Designing a nanobody against a dinitrogenase iron-molybdenum cofactor protein

How does a binder cover greasy side chains without stranding the charges beside them? That is the problem at this site on the target, a dinitrogenase iron-molybdenum cofactor protein, or possibly one domain of it. A strand carrying both acid and base lies near a proline-containing loop and a helix that offers phenylalanine and leucine. Every structure and binding outcome here comes from computation, not experiment.

The target sequence is: MKIAIPSETDEGLKANVSFHFGRSPYFTIIDLENSEIKNIEIIKNPFSQNHGRPGQLPEFLKNLNVELIITGGMGQRAMSFFEQMGIKVISGVSGEIETVMKNLNLLK

The starting nanobody is: EVQLVESGGGQVETGGSLRLSCQASGSPLSSYRVAWFRQRPGKEREFVATISRRGGSATYGSSVKGRFTISRDNAKSTVYLQMNSLKPEDTAVYYCYAFKGIDVSWGQGTQVTVSS

A model of the two together, with the target as the first chain:
């Protein structure tokens, strides 16, 4: 499973989940299998300084094969685009990525 | 650090074709995934296409799928965007974007103008 997490810093699992999906400076991309992290990649958000319509960032992430978003918040139009794409969204979380993933029972 | 220069833009009539090139220097392009984006003046940035490091996986934005093909030649440190069946709405500045983690580079852009 490939998970994208809007992130405030490039600190991987120690980064805080961003409340601003579309404007976060980074995405932490995690490959997760059997509650085990297989890979972590941190990328810059190509839309952080150039406003994209809600569909453009979702489409970019879909084209990186993202299957799940874990975010502090997300606008209604972005949520609708992810729904149409079959990408699950967990919204309303806060804190460090590792802690959030453990609280969601994604990590042991 | 990788440095990118786009070329191949220009003016073309509706239905025509153009091939854009993105030439890299400074670092091996083979270490980077590459995407094309486009932007019309005063409009929002739009995702066009992306290609894996080795070129085995290519994906496209819905507005260009079936008409555009992204490819790469790592021996020449070049990524291409073949644009067929061009429409006036394809008029934009096209940017290539190389990324490897937080190591990113944008090209300066090349103008594509499609006239009716």

Numbering is sequential along each chain, with no antibody scheme. At the start, the binder's framework lies against the target's P46 loop and F60 helix, CDR2 meets target N63, and CDR3 reaches the strand around target K44. Each variant changes the binder and is compared with the working design, the best so far.

What does F99I do in CDR3? It is predicted to weaken binding. Binder F99 rests against target L64, whereas the isoleucine variant has no reliable pose. Both side chains are hydrophobic, so the ring's shape or reach probably matters. F99 stays.

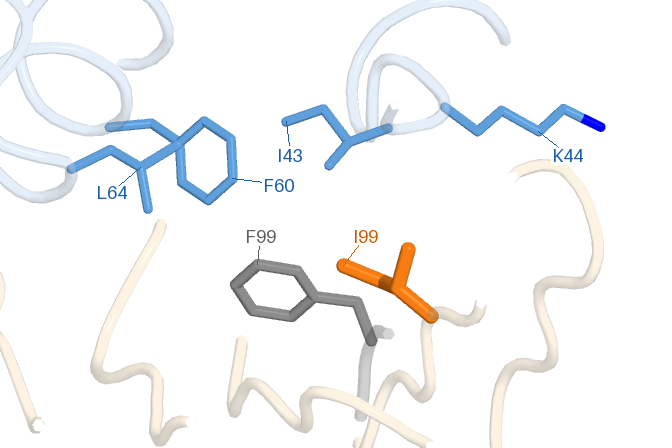
F99I near target I43, F60 and L64, with the old side chain gray, the new one orange and target residues blue. In every panel, a dashed line is a polar contact in that particular model; some don't hold up in repeat predictions, and the text doesn't count them.

And F99H+G101T, both in CDR3? This variant is a poorer predicted binder, and its placement is uncertain. Histidine offers target L64 a more polar ring, while threonine adds a branch where glycine only grazes the target's E41 to K44 strand. Either could be responsible, and neither is kept.

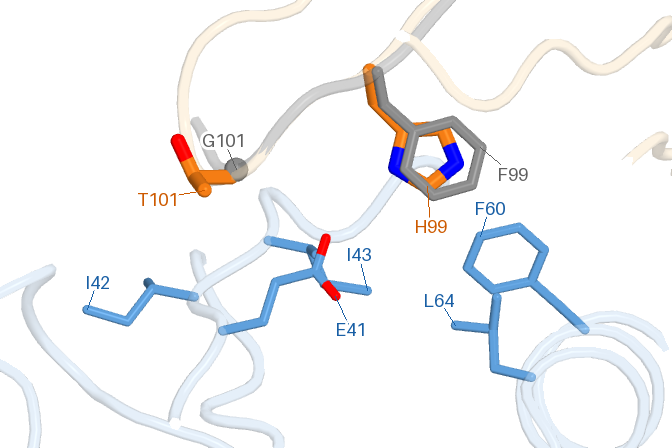
F99H+G101T near target E41, I42, I43, F60 and L64.

How does T59K fare in CDR2? Predicted affinity is higher. Threonine hydrogen-bonds to the side chain and backbone of target N63; lysine gives up those bonds but still lies against N63 and hydrogen-bonds to target N65, plausibly through its longer reach. Elsewhere, binder Y60 loses its bond to N63, binder R45 gains a backbone bond to target H51, and binder F99 meets target F60. K59 joins the working design.

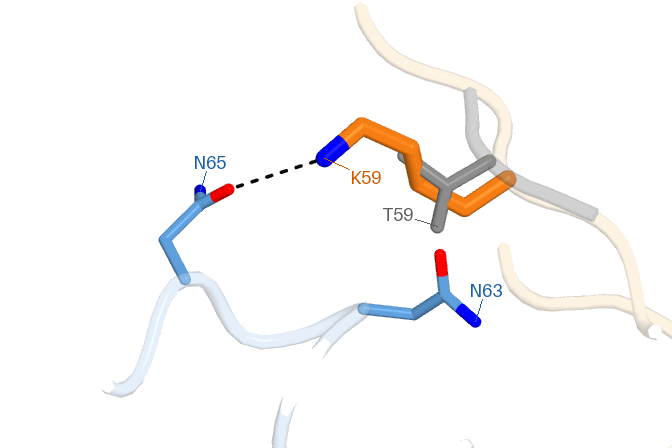
T59K beside target N63 and N65.

What follows from Y97W in CDR3? The predicted effect is strongly negative. Tyrosine packs against target P46, a familiar pairing of aromatic ring and proline, but with tryptophan no dependable pose emerges. The larger ring may not fit, and Y97 remains.

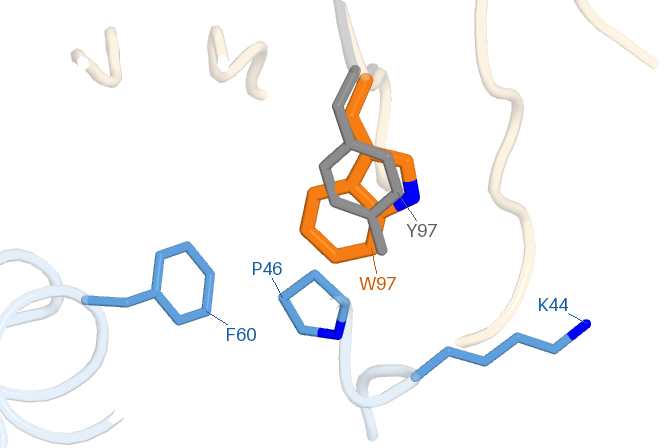
Y97W near target K44, P46 and F60.

What about R33K+T50F, in CDR1 and CDR2? The pair is predicted to impair binding. Lysine preserves arginine's salt bridge to target E41, and phenylalanine reaches target L64 where threonine only brushed target N63. Binder F99 also gains target I43, but binder R45 loses its backbone bond to target H51. Added hydrophobic contact need not pay for a disturbance elsewhere, it seems, and both changes are dropped.

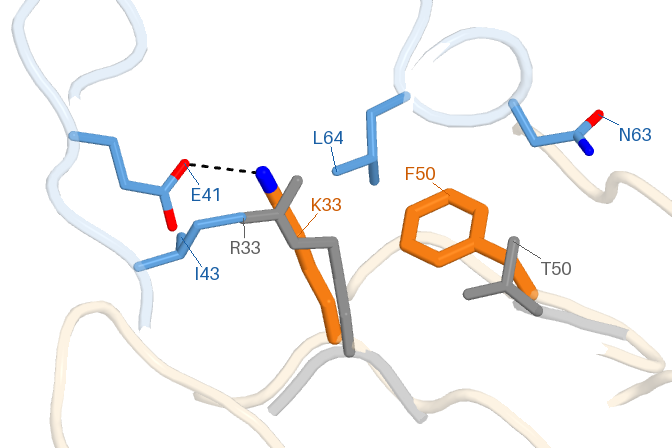
R33K+T50F near target E41, I43, N63 and L64.

Where does K100R+G101N+I102V take CDR3? Predicted affinity is about the same. Neither basic residue at binder position 100 holds a steady contact. Asparagine adds a hydrogen bond to the backbone of target I42, while valine keeps isoleucine's packing on target Y26, I42 and K44 and its backbone bond to I42. The new bond brings no evident net gain, so the working design stands.

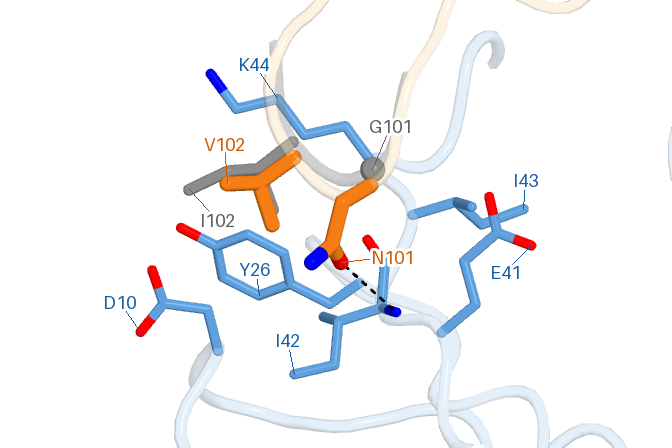
G101N and I102V near target Y26, E41, I42 and K44.

How does I102H do in the same loop? It is a much poorer predicted binder. Isoleucine nestles against target Y26, I42 and K44 while its backbone pairs with I42; histidine leaves the complex without a trustworthy pose. A flat, polar ring probably suits this spot less than a branched hydrocarbon, and it is rejected.

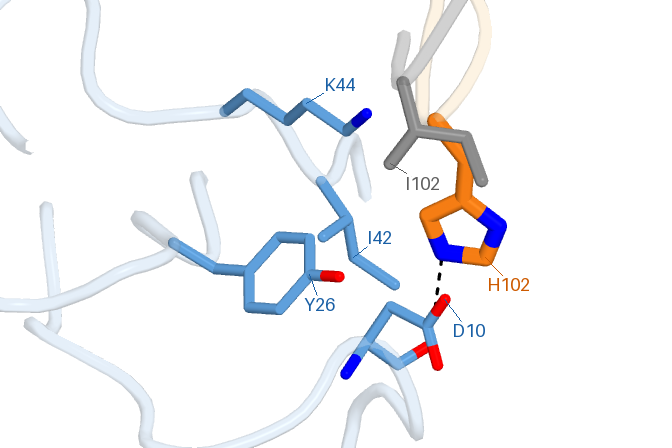
I102H near target D10, Y26, I42 and K44.

What happens with T50P+G101N+I102V, spanning CDR2 and CDR3? The combination is predicted to strengthen binding. Proline, like threonine, hardly reaches target N63. Binder N101 now bonds through its backbone to target E41, and V102 preserves isoleucine's contacts. Binder R33 gains target L64 but nears the like charge of target K2, and binder R45 loses contacts with the target's P46 loop. Since the CDR3 pair was neutral alongside K100R, proline may be contributing, perhaps by shaping the binder's backbone. All three are carried forward.

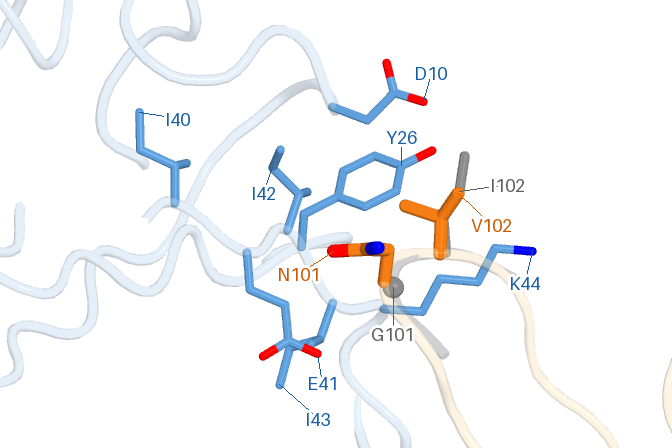
G101N and I102V near target Y26, E41, I42 and K44.

What of I51T+N101G, again in CDR2 and CDR3? Predicted affinity is much lower. Binder I51 packs against target F60, N63 and L64, which the smaller, polar threonine scarcely reaches. Glycine meanwhile loses the backbone bond to target E41. The hold on both helix and strand loosens, so the blame cannot be divided, and neither change stays.

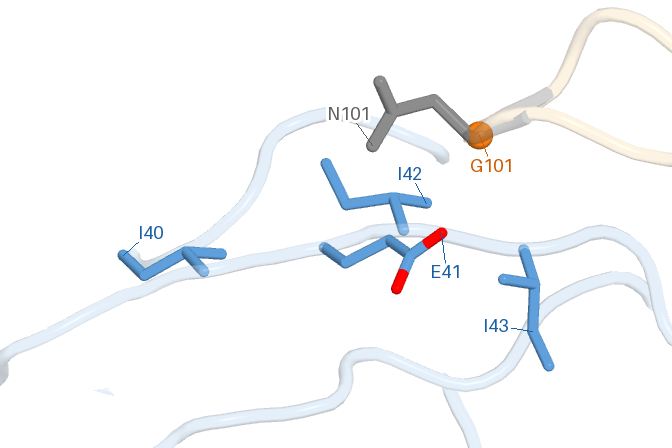
N101G beside target I40, E41, I42 and I43.

How does CDR3 respond to Y97H+F99P+V102T? The predicted effect is strongly negative, with no credible pose. The original residues cover target P46, the I43, F60 and L64 cluster, and Y26 and I42, respectively. Each replacement offers less hydrophobic surface, and proline also constrains the backbone. Any of these could matter, and the variant is set aside.

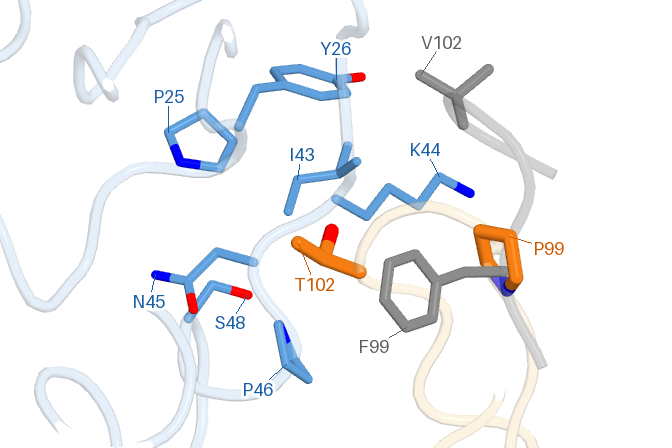
F99P and V102T, laid onto the working design's pose, near target Y26, I43, K44 and P46.

And Y97F+F99W, in that same loop? These changes are predicted to weaken binding greatly, again leaving the pose unresolved. One removes a hydroxyl from the ring on target P46; the other enlarges the ring facing target I43, F60 and L64. Staying aromatic is apparently not enough, and both are discarded.

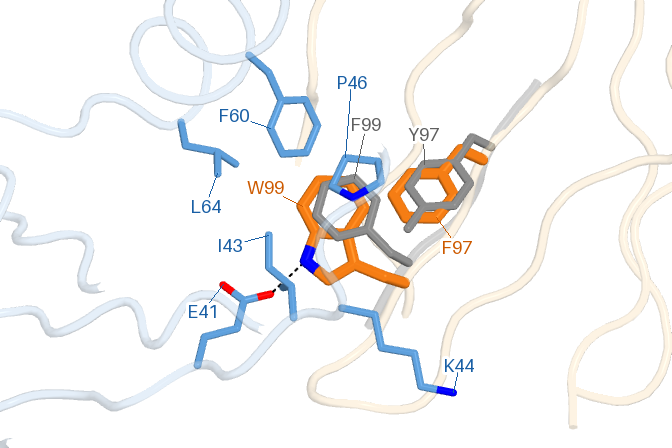
Y97F+F99W near target I43, P46, F60 and L64.

What does R53H+V104D do, in CDR2 and CDR3? It is predicted to improve binding. Binder R53 only skims target N65, whereas histidine hydrogen-bonds to the backbone of target N63 and leans on L64. Aspartate turns valine's simple packing against target K44 into a salt bridge, although binder V102 loses touch with that lysine. Both changes look chemically well matched, and they enter the working design together.

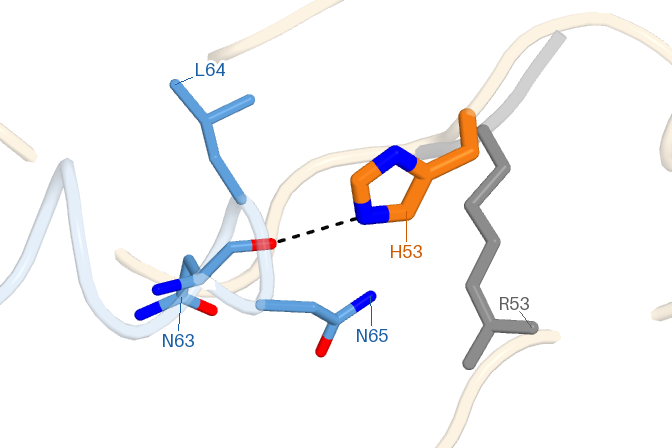
R53H beside target N63, L64 and N65.

How does I51V+F99W compare, in the same two loops? Predicted affinity is essentially unchanged. Valine retains isoleucine's contacts with target F60, N63 and L64. Tryptophan keeps target I43 and F60 but loses L64, and binder N101 loses its backbone bond to target E41. Tryptophan is thus tolerated here, which casts suspicion on Y97F in the earlier pair, though the backgrounds differ. The working design stays as it is.

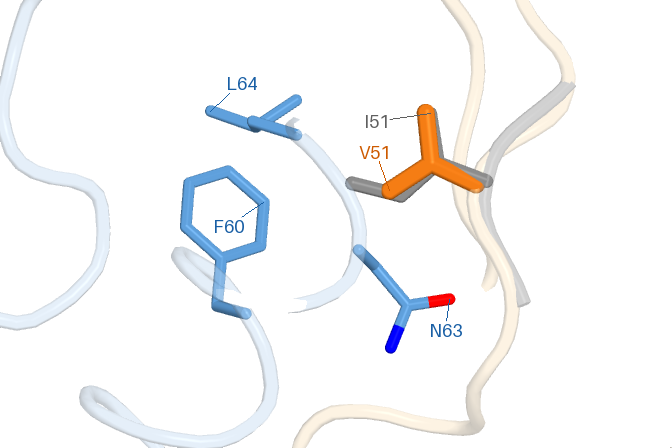
I51V beside target F60, N63 and L64.

What comes of F99L+N101G in CDR3? The variant is a far poorer predicted binder. Leucine keeps target I43 but loses F60 and L64. Glycine retains the backbone bond to target E41 without asparagine's packing against it. The thinner coverage fits a need for a large ring at binder position 99, but glycine may share the blame. Neither is adopted.

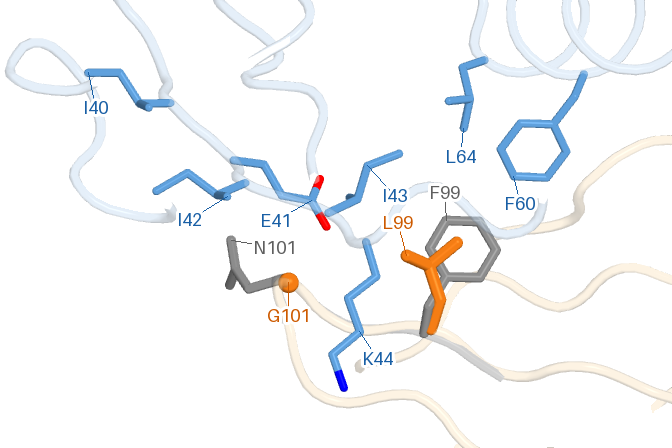
F99L+N101G near target E41, I43, F60 and L64.

What about R33N+Y97F+D104M, across CDR1 and CDR3? They are predicted to impair binding severely, and no convincing pose is found. The changes remove the charges that pair with target E41 and K44, and once more take the hydroxyl off the ring on target P46. Their separate costs are unknown, and none is kept.

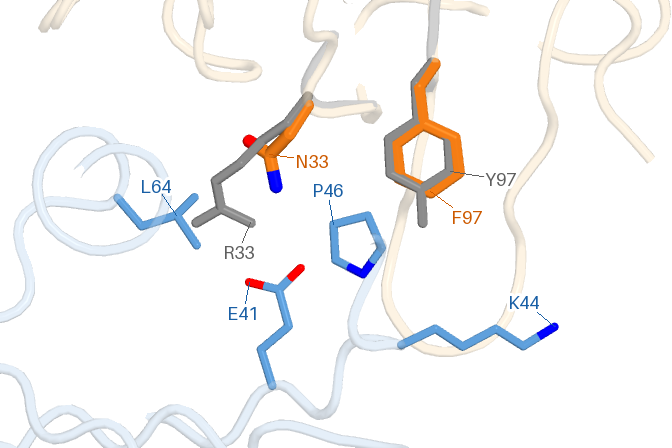
R33N and Y97F, laid onto the working design's pose, near target E41, K44, P46 and L64.

How does R33I+G55S fare, in CDR1 and CDR2? The predicted effect is positive. Isoleucine keeps arginine's packing on target L64, gives up the salt bridge to target E41, and removes a positive charge near target K2. Binder position 55 has no steady contact before or after. Binder E46 and F47 gain contacts with target R53, while binder F37 loses target F60. Relief of repulsion may outweigh the lost bridge, though serine could help indirectly. Both are retained.

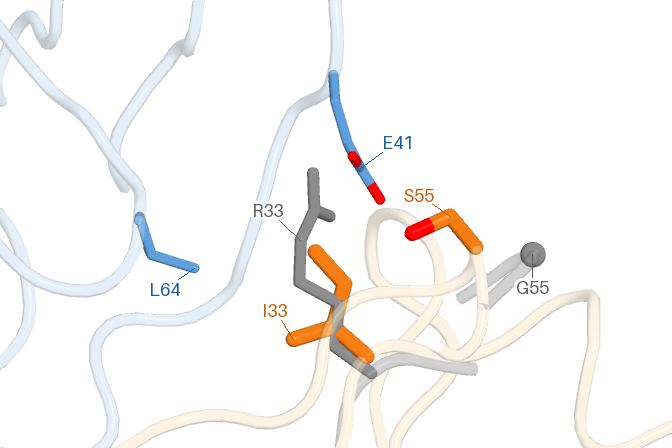
R33I and G55S, with target E41 and L64.

What does P50T do in CDR2? Predicted affinity is much lower, and the pose becomes uncertain. Proline only grazes target N63, so direct contacts do not explain this. The single change does show that the working design depends on proline, perhaps to position neighbouring binder I51. P50 stays.

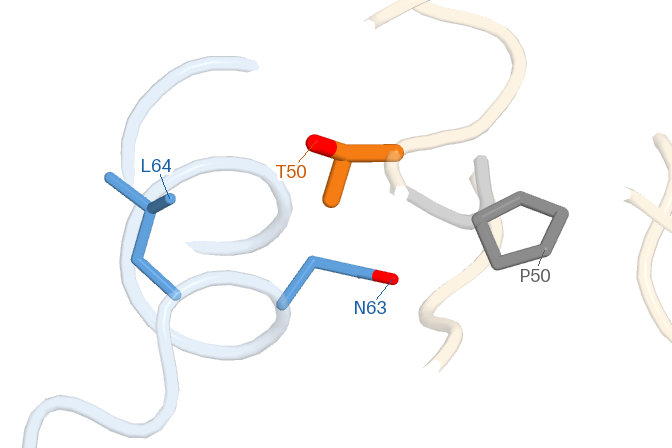
P50T, laid onto the working design's pose, near target N63 and L64.

The best design overall carries R33I+T50P+R53H+G55S+T59K+G101N+I102V+V104D. It is a far better predicted binder than the start, with a confidently modelled interface.

Its sequence is: EVQLVESGGGQVETGGSLRLSCQASGSPLSSYIVAWFRQRPGKEREFVAPISHRSGSAKYGSSVKGRFTISRDNAKSTVYLQMNSLKPEDTAVYYCYAFKNVDDSWGQGTQVTVSS

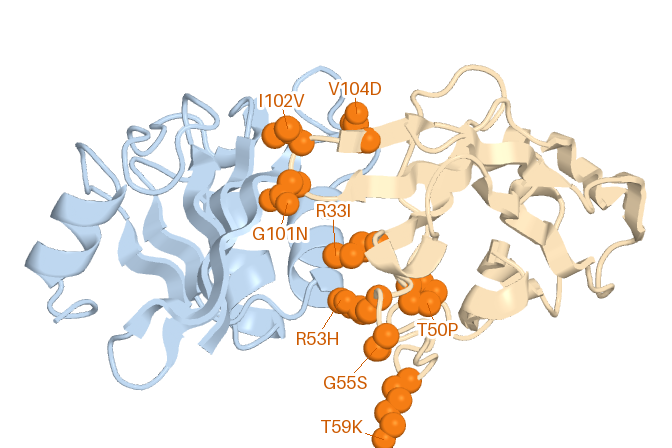
The final complex, with the target pale blue, the binder pale orange and side chains that differ from the start as orange spheres.

So what does this target want? The predictions favor hydrophobic cover for target I43, F60 and L64: a large aromatic at binder 99, with branched hydrocarbons at binder 51 and 33. They favor tyrosine at binder 97 against target P46, and isoleucine or valine at binder 102, whose backbone pairs with target I42, with asparagine beside it at 101. Proline at binder 50 matters despite scant contact. Binder framework residues F37 and F47 supply further packing on the target's loop and helix.

Around that core, the favored design matches polar groups: binder D104 with target K44, binder R54 with target E41, binder E46 with target R53, and binder H53 with the backbone of target N63. Binder K59 helps when introduced, though it is not among the final contacts. The predictions argue against replacing binder Y97 or P50, against small or polar residues at 99, and against polar ones at 51 and 102, with the caution that many of these were tried only alongside other changes.